# Fitting a minibinder to a SnoaL-like protein

How do you cover a surface that is partly greasy and partly charged? Hydrophobic side chains favor burial, while the charges beside them need water or a polar partner. That was the problem posed by our target, a SnoaL-like domain-containing protein from the Leotiomyceta fungi.

The target sequence: MPIDDFIEVSKTGRRNGDHIMHRENGTLVELNPATGRAVGKMKATITQRFSFEGVECDVECDCRFIMWCAKGPSGWKVHFKRLFYEKDKIVPVDGKNVPEFSADELKPYPYGYRYLGAAQARLGHKIKLDLPTMADDDKFRGMYEAMERWLGGEDIRETLGIPV

The starting binder, 81 residues long: QLTPKDLDAIAFDDDDDDGYSVSVLFLKEEDEDNGVRYYAAMVTYFFEDEDEEFTEEDLEELLERAIDKIENGNVELRVRQ

Predicted structure:
């Protein structure tokens, strides 16, 4: 049972939750018994509430979680995981007002997580600028090619841009 | 009925920029007289603080959600032949 491995790994990546949640819009898992390979894909909307200078908002970011799994000697394990950012928006909580974000604050972040990136940066977090988004057609198509190749039993590290 | 001990595959998310998340994919195989039955679920838990510890109670909650998804939820499983 891999539960103990899960607990050990989870302790290294976990953070405190506060009004962050997601809506799960659907999940597809494809499994190829002949190769011992599986791919999980979930469409979701990440939501987070922010308050800046007394103005509340929600940022909603549509995304896709993709996991590549393989069966090893001790059971199934995830080998790779990717989160794809599709698009986001900022939404008023009071139905009218949102915090002001200038063009200069929004400009650094890709379309797929523009508001989420700016809001997180305002909280003092460092934000990666090269995360996978729909605007990067090569990365997007590469992820879907990687799903098919993985299910066929191929190594996909090069396709995913992962150093060996 | 499925229990947490019946779930096989586990994943994690280590470094996502939206406040860290744990994503779990559960896969289970059961041998049957007529072949193999598979179960799958995928759930995600988001953290706001990178110092937060993921407890065994948090894990049990995720596993219960995964079992609920397998039994009643919105997961499509396709098994290639």
């Amino acid at each position: 049972m891999p539960i103990d491995d899960f607990i050990e790994v989870s302790k290294t990546g976990r953070r405190n939750g506060d009004h962050i949640m997601h809506r799960e819009n659907g999940t597809l898992v494809e499994l190829n018994p002949a190769t011992g390979r599986a791919v999980g894909k979930m469409k979701a909307t990440i939501t987070q509430r922010f308050s800046f200078e007394g103005v509340e908002c929600d940022v909603e970011c549509d995304c896709r979680f993709i996991m590549w799994c393989a069966k090893g000697p001790s059971g199934w394990k995830v080998h790779f995981k990717r989160l794809f950012y599709e698009k986001d928006k900022i939404v008023p909580v009071d139905g009218k007002n949102v915090p002001e974000f200038s063009a200069d604050e929004l400009k650094p972040y890709p379309y797929g997580y523009r508001y989420l990136g700016a809001a997180q940066a305002r909280l003092g977090h460092k934000i990666k600028l090269d995360l996978p988004t729909m605007a990067d057609d090569d990365k997007f198509r590469g992820m879907y090619e990687a799903m098919e190749r993985w299910l066929g039993g191929e190594d996909i590290r090069e396709t995913l841009g992962i150093p060996v | 009925q499925l229990t947490p001990k019946d779930l096989d595959a586990i994943a994690f998310d280590d470094d996502d920029d939206d406040g860290y998340s744990v994503s779990v994919l559960f896969l289970k195989e059961e041998d049957e007289d007529n072949g193999v039955r598979y179960y799958a679920a995928m759930v995600t838990y988001f953290f706001e603080d990178e110092d937060e510890e993921f407890t065994e109670e948090d894990l049990e909650e995720l596993l219960e959600r995964a079992i609920d998804k397998i039994e009643n939820g919105n997961v499509e499983l396709r098994v290639r032949q």

Nothing here was measured at the bench: every structure and every change in binding was computed. Each design added mutations to the best binder so far, the incumbent, and was compared with it.

## 1. E50W/R78A

The binder's E50 formed a salt bridge with target R15, while its R78 rested on target L28. Following E50W/R78A, the binder was predicted to bind about as strongly as before, so the incumbent stayed.

The binder shifted, and W50 met target L116, Q120 and I127. A78 kept the backbone hydrogen bonds to target V29 and L31, which need no particular side chain. New packing may have offset the lost contacts.

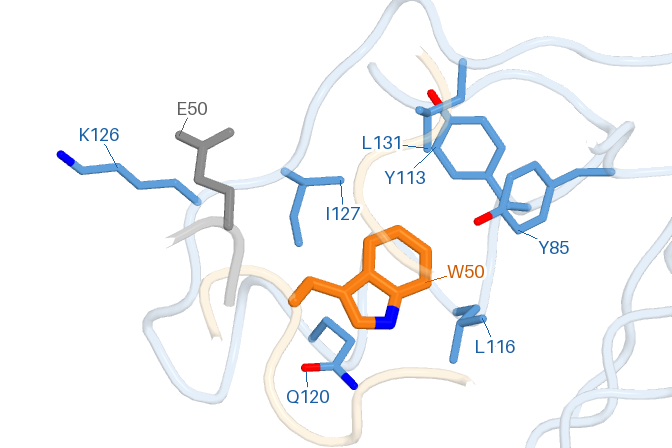
E50W near target L116, Q120 and I127, with the old binder overlaid on the new pose: old side chain gray, new one orange, target residues blue. In every panel, a dashed line is a polar contact in that particular model; the discussion ignores those that don't recur across predictions.

## 2. K5E/D8E/E50P

Binder K5 had no steady partner, D8 grazed target W76, and E50 paired with target R15. With K5E/D8E/E50P, the modelled grip was about as firm, and the mutations were dropped.

The glutamates gained nothing. In a shifted pose, P50 touched target G17 and its backbone hydrogen-bonded to target R14. Again, the R15 salt bridge seemed replaceable.

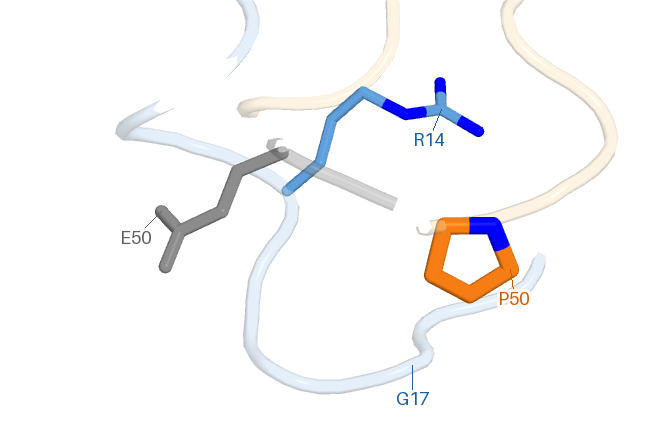
E50P near target R14 and G17, with the old binder overlaid on the new pose.

## 3. E52I/E56L

Binder E52 leaned on target R15, and E56, in the helix, had no lasting contact. The variant's affinity was estimated to be close to the incumbent's, and it was set aside.

I52 only brushed the target, while L56 reached target I7 and K11. The binder moved and its D13 lost a salt bridge to target K81, so gains and losses may have cancelled.

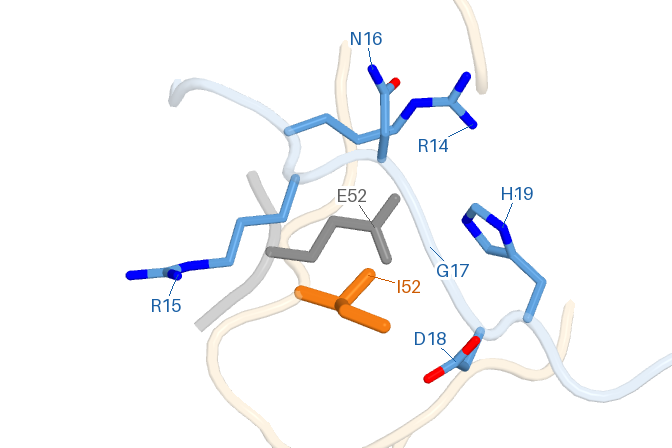
E52I beside target R15, D18 and H19.

## 4. E48T/E56Q

Binder E48 sat near a like charge, target D18, while E56 was free of the target. For E48T/E56Q, the computed change in binding was negligible, and the incumbent remained.

The pose shifted, T48 lay against target I20, and Q56 found no partner. Apparently that repulsion had not been a major obstacle.

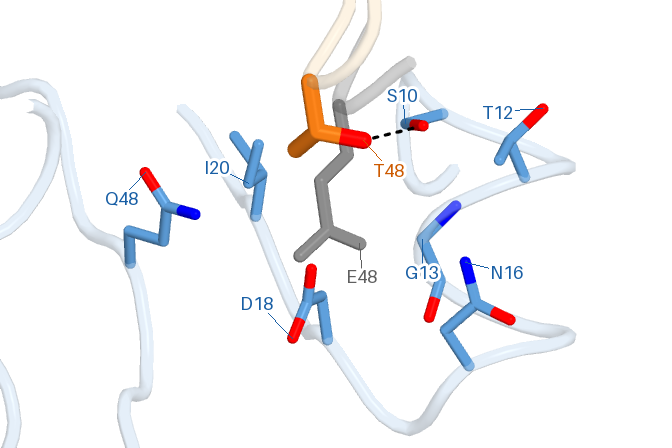
E48T near target D18, I20 and Q48.

## 5. D17P/D18S

In a binder loop, D17 touched target K128, and D18 skimmed target I20 and Y85. Following D17P/D18S, the binder was predicted to bind more strongly, and it became the incumbent.

In the new pose, P17 nestled against target Y85, Y113, L116 and L131 and made a backbone hydrogen bond with K128. S18 hydrogen-bonded to target Q120. Carboxylates are costly to bury, so shedding them probably let the loop settle here, though the two contributions cannot be separated.

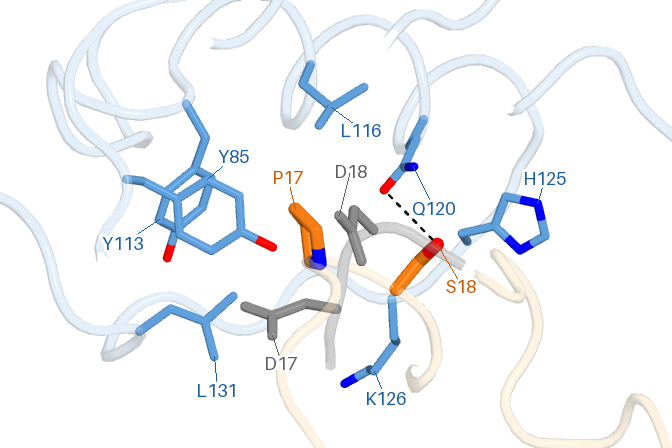
D17P and D18S among target Y85, Y113, L116, Q120 and L131.

## 6. P17L/S23M/D49E

Binder P17 occupied that hydrophobic patch, S23 touched target M67 and hydrogen-bonded to K81, and D49 touched target H125. With these mutations, the binder was expected to hold about as firmly, so none was kept.

The pose shifted. L17 covered the same patch but lost the backbone bond, M23 lay on target F65 and M67, and E49 lost contact. Position 17 seemed to accept nonpolar residues other than proline.

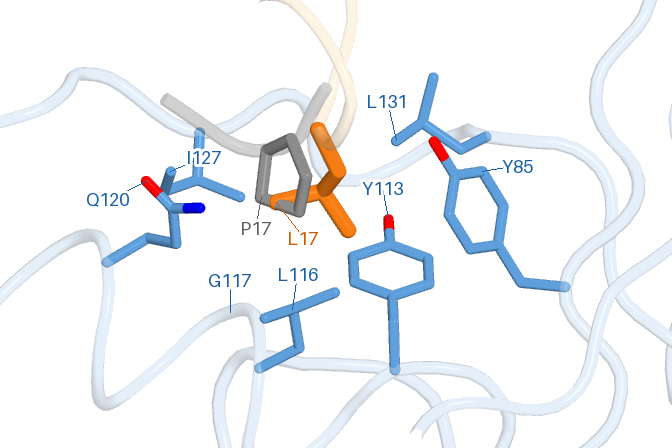
P17L among target Y85, Y113, L116, I127 and L131.

## 7. D8Q/F46Y

Binder D8 now rested on target W76, and F46 on target I20, I46, F65 and L83. This variant's estimated affinity was near the incumbent's, and it went no further.

Q8 stayed on W76. Y46 traded F65 and L83 for target H22, and its added hydroxyl brought no evident benefit.

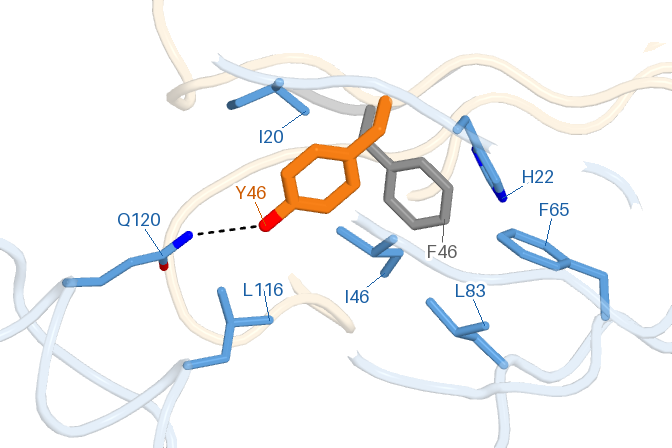
F46Y near target I20, H22, I46 and F65.

## 8. D16T/L27F

The backbone of binder D16 hydrogen-bonded to target K128, and L27, on the second strand, touched target L31 and W76. For D16T/L27F, the computed binding increased, giving a new incumbent.

T16 kept the backbone bond. F27 added target V29, A38 and C69, and binder I10 came onto target W76, K77 and V78. The ring plausibly filled this hydrophobic surface better, but removing the charge at 16 may also have mattered.

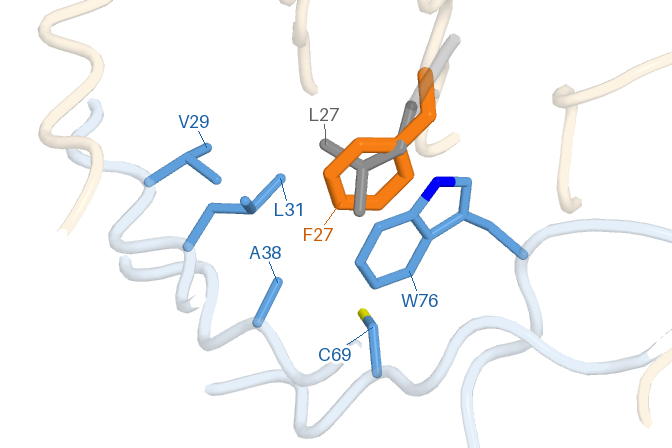
L27F among target V29, L31, A38, C69 and W76.

## 9. D8E/I10A

Binder D8 was now only just in reach of target G75 and W76, while I10 lay along W76, K77 and V78. Following D8E/I10A, predicted binding was about as strong as before, and both were dropped.

E8 hydrogen-bonded to W76, and A10 let go of V78. Either the isoleucine's bulk mattered little or the new bond compensated.

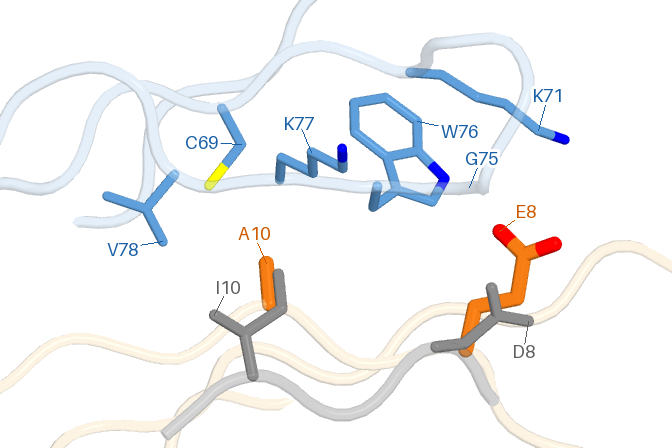
I10A and D8E near target W76, K77 and V78.

## 10. I10A/D14F

Binder I10 still lay along target W76 to V78, and D14 formed a salt bridge with target K81 and touched L83. With I10A/D14F, the binder held the target more firmly in the model and took over as incumbent.

A10 behaved as in design 9. F14 spread across target F65, M67, K81, R82 and L83. Burying a ring there may have outweighed the lost salt bridge, although neither mutation was tried alone.

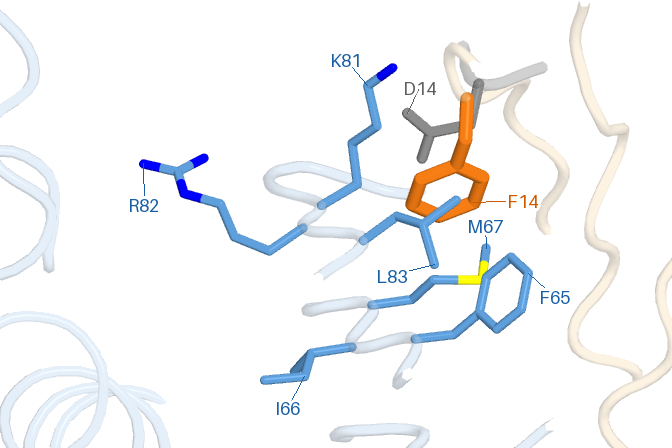
D14F among target F65, M67, K81, R82 and L83.

## 11. A9E/G19Y

Binder A9 grazed target W76, and the backbone of G19 hydrogen-bonded to target K128. The variant's affinity was estimated to be far lower than the incumbent's, and it was discarded.

E9 touched target I3, while Y19 lay on target I20 without the K128 bond. Binder T44 and E48 also lost hydrogen bonds. Perhaps the loop needed glycine's flexibility, but the new charge at 9 could share the blame.

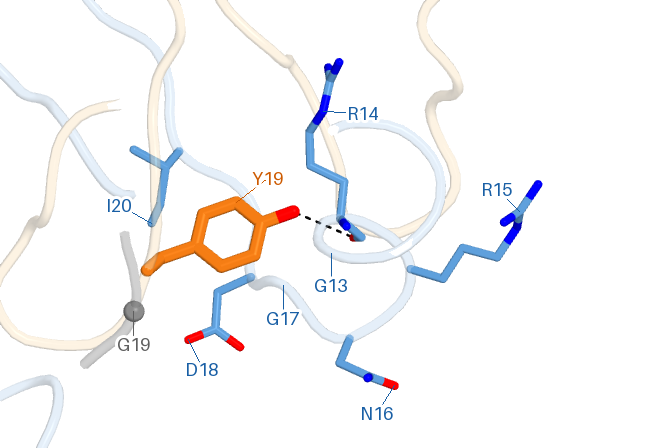
G19Y near target G17, D18 and I20.

## 12. A10M/R80E

Binder A10 touched target W76 and K77. R80 formed salt bridges with target E30 and E148, bonded to the backbone of L31, and rested on N32 and L151. For A10M/R80E, computed binding fell steeply, so the incumbent stood.

No reliable complex emerged, leaving no contacts to inspect. A glutamate facing E30 and E148 would be expected to repel them, though M10 cannot be excluded as a cause.

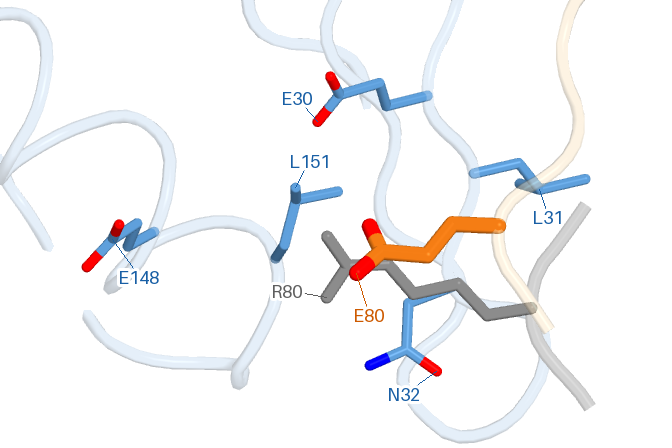
R80E near target E30, N32, E148 and L151.

## 13. F12A/T44V/N74L

Binder F12 touched target V78 and K81. T44 lay against target H22, M42 and F65, with backbone hydrogen bonds to H22 and E24, and N74 had no steady partner. Following these mutations, the binder was predicted to bind much more strongly and became the incumbent.

A12 kept only V78, V44 kept M42 and F65, and L74 stayed clear. The contacts do not explain so large a gain. Valine, with a methyl in place of threonine's hydroxyl, might suit those nonpolar neighbors better.

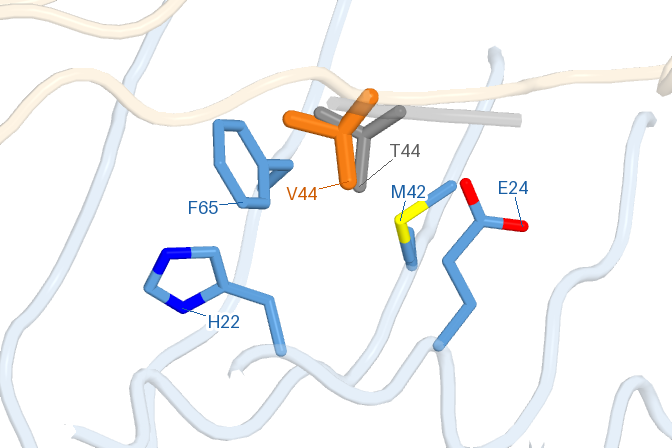
T44V near target H22, E24, M42 and F65.

## 14. L77F/V79A

On the binder's fourth strand, L77 rested on target V29, and V79 on target P33. With L77F/V79A, the modelled hold was far weaker, and the pair was rejected.

The binder could not be placed with confidence. Enlarging one side chain and trimming the other may have disturbed a strand that paired with the target's backbone.

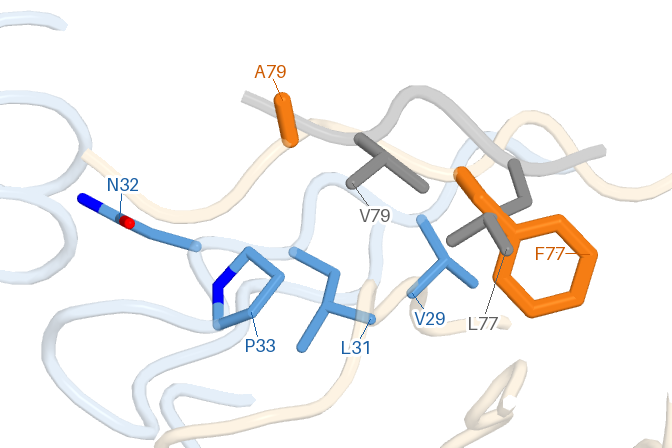
L77F and V79A near target V29, L31 and P33, with the variant overlaid on the earlier pose.

## 15. A12Q/T16M

Binder A12 touched target V78, and T16 made a backbone hydrogen bond to target K128. This variant's estimated affinity was far below the incumbent's, and it was not kept.

The binder shifted. Q12 regained target K81, M16 met target I46 but lost the K128 bond, and binder R80 left target L151. Either longer side chain could have displaced the binder.

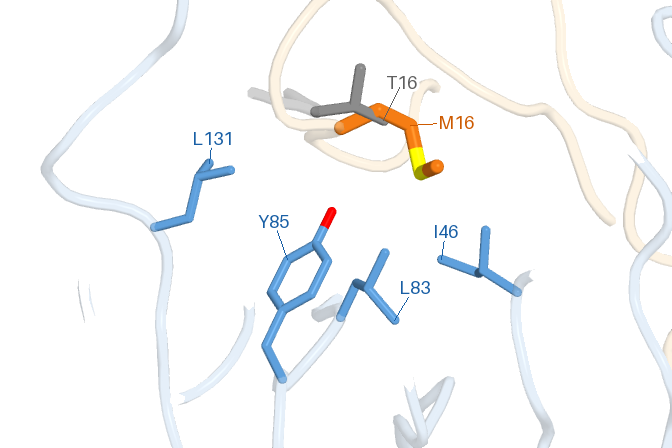
T16M near target I46, L83, Y85 and L131.

## What the predictions favor

The best binder was design 13, carrying I10A/F12A/D14F/D16T/D17P/D18S/L27F/T44V/N74L. Its modelled interface was confident, and its predicted binding far exceeded that of the start.

Its sequence: QLTPKDLDAAAADFDTPSGYSVSVLFFKEEDEDNGVRYYAAMVVYFFEDEDEEFTEEDLEELLERAIDKIENGLVELRVRQ

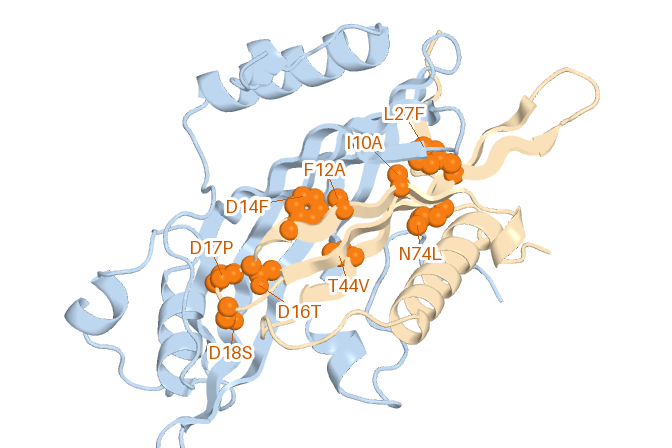
The final complex, target pale blue and binder pale orange, with side chains that differ from the start as orange spheres.

The predictions favored nonpolar side chains over the target's hydrophobic surfaces: binder F14, M42, V44 and F46 around target F65, F27 beside target A38 and W76, and proline or leucine at 17 against target Y85, Y113, L116 and L131. They also favored small residues at binder 10 and 12, and a compact T16, S18 and G19 loop bonded to target K128 and Q120.

Along the fourth strand, they favored keeping the backbone pairing with target V29 and L31, the fit of binder L77 and V79, and the positive R80 facing target E30 and E148. Changes at binder 48, 50, 52 and 56 made little predicted difference.

Since mutations came in groups, the warnings are tentative: avoid a negative charge at binder 80, bulk at 16 or 19, a long side chain at 12, and reshaping 77 and 79 together.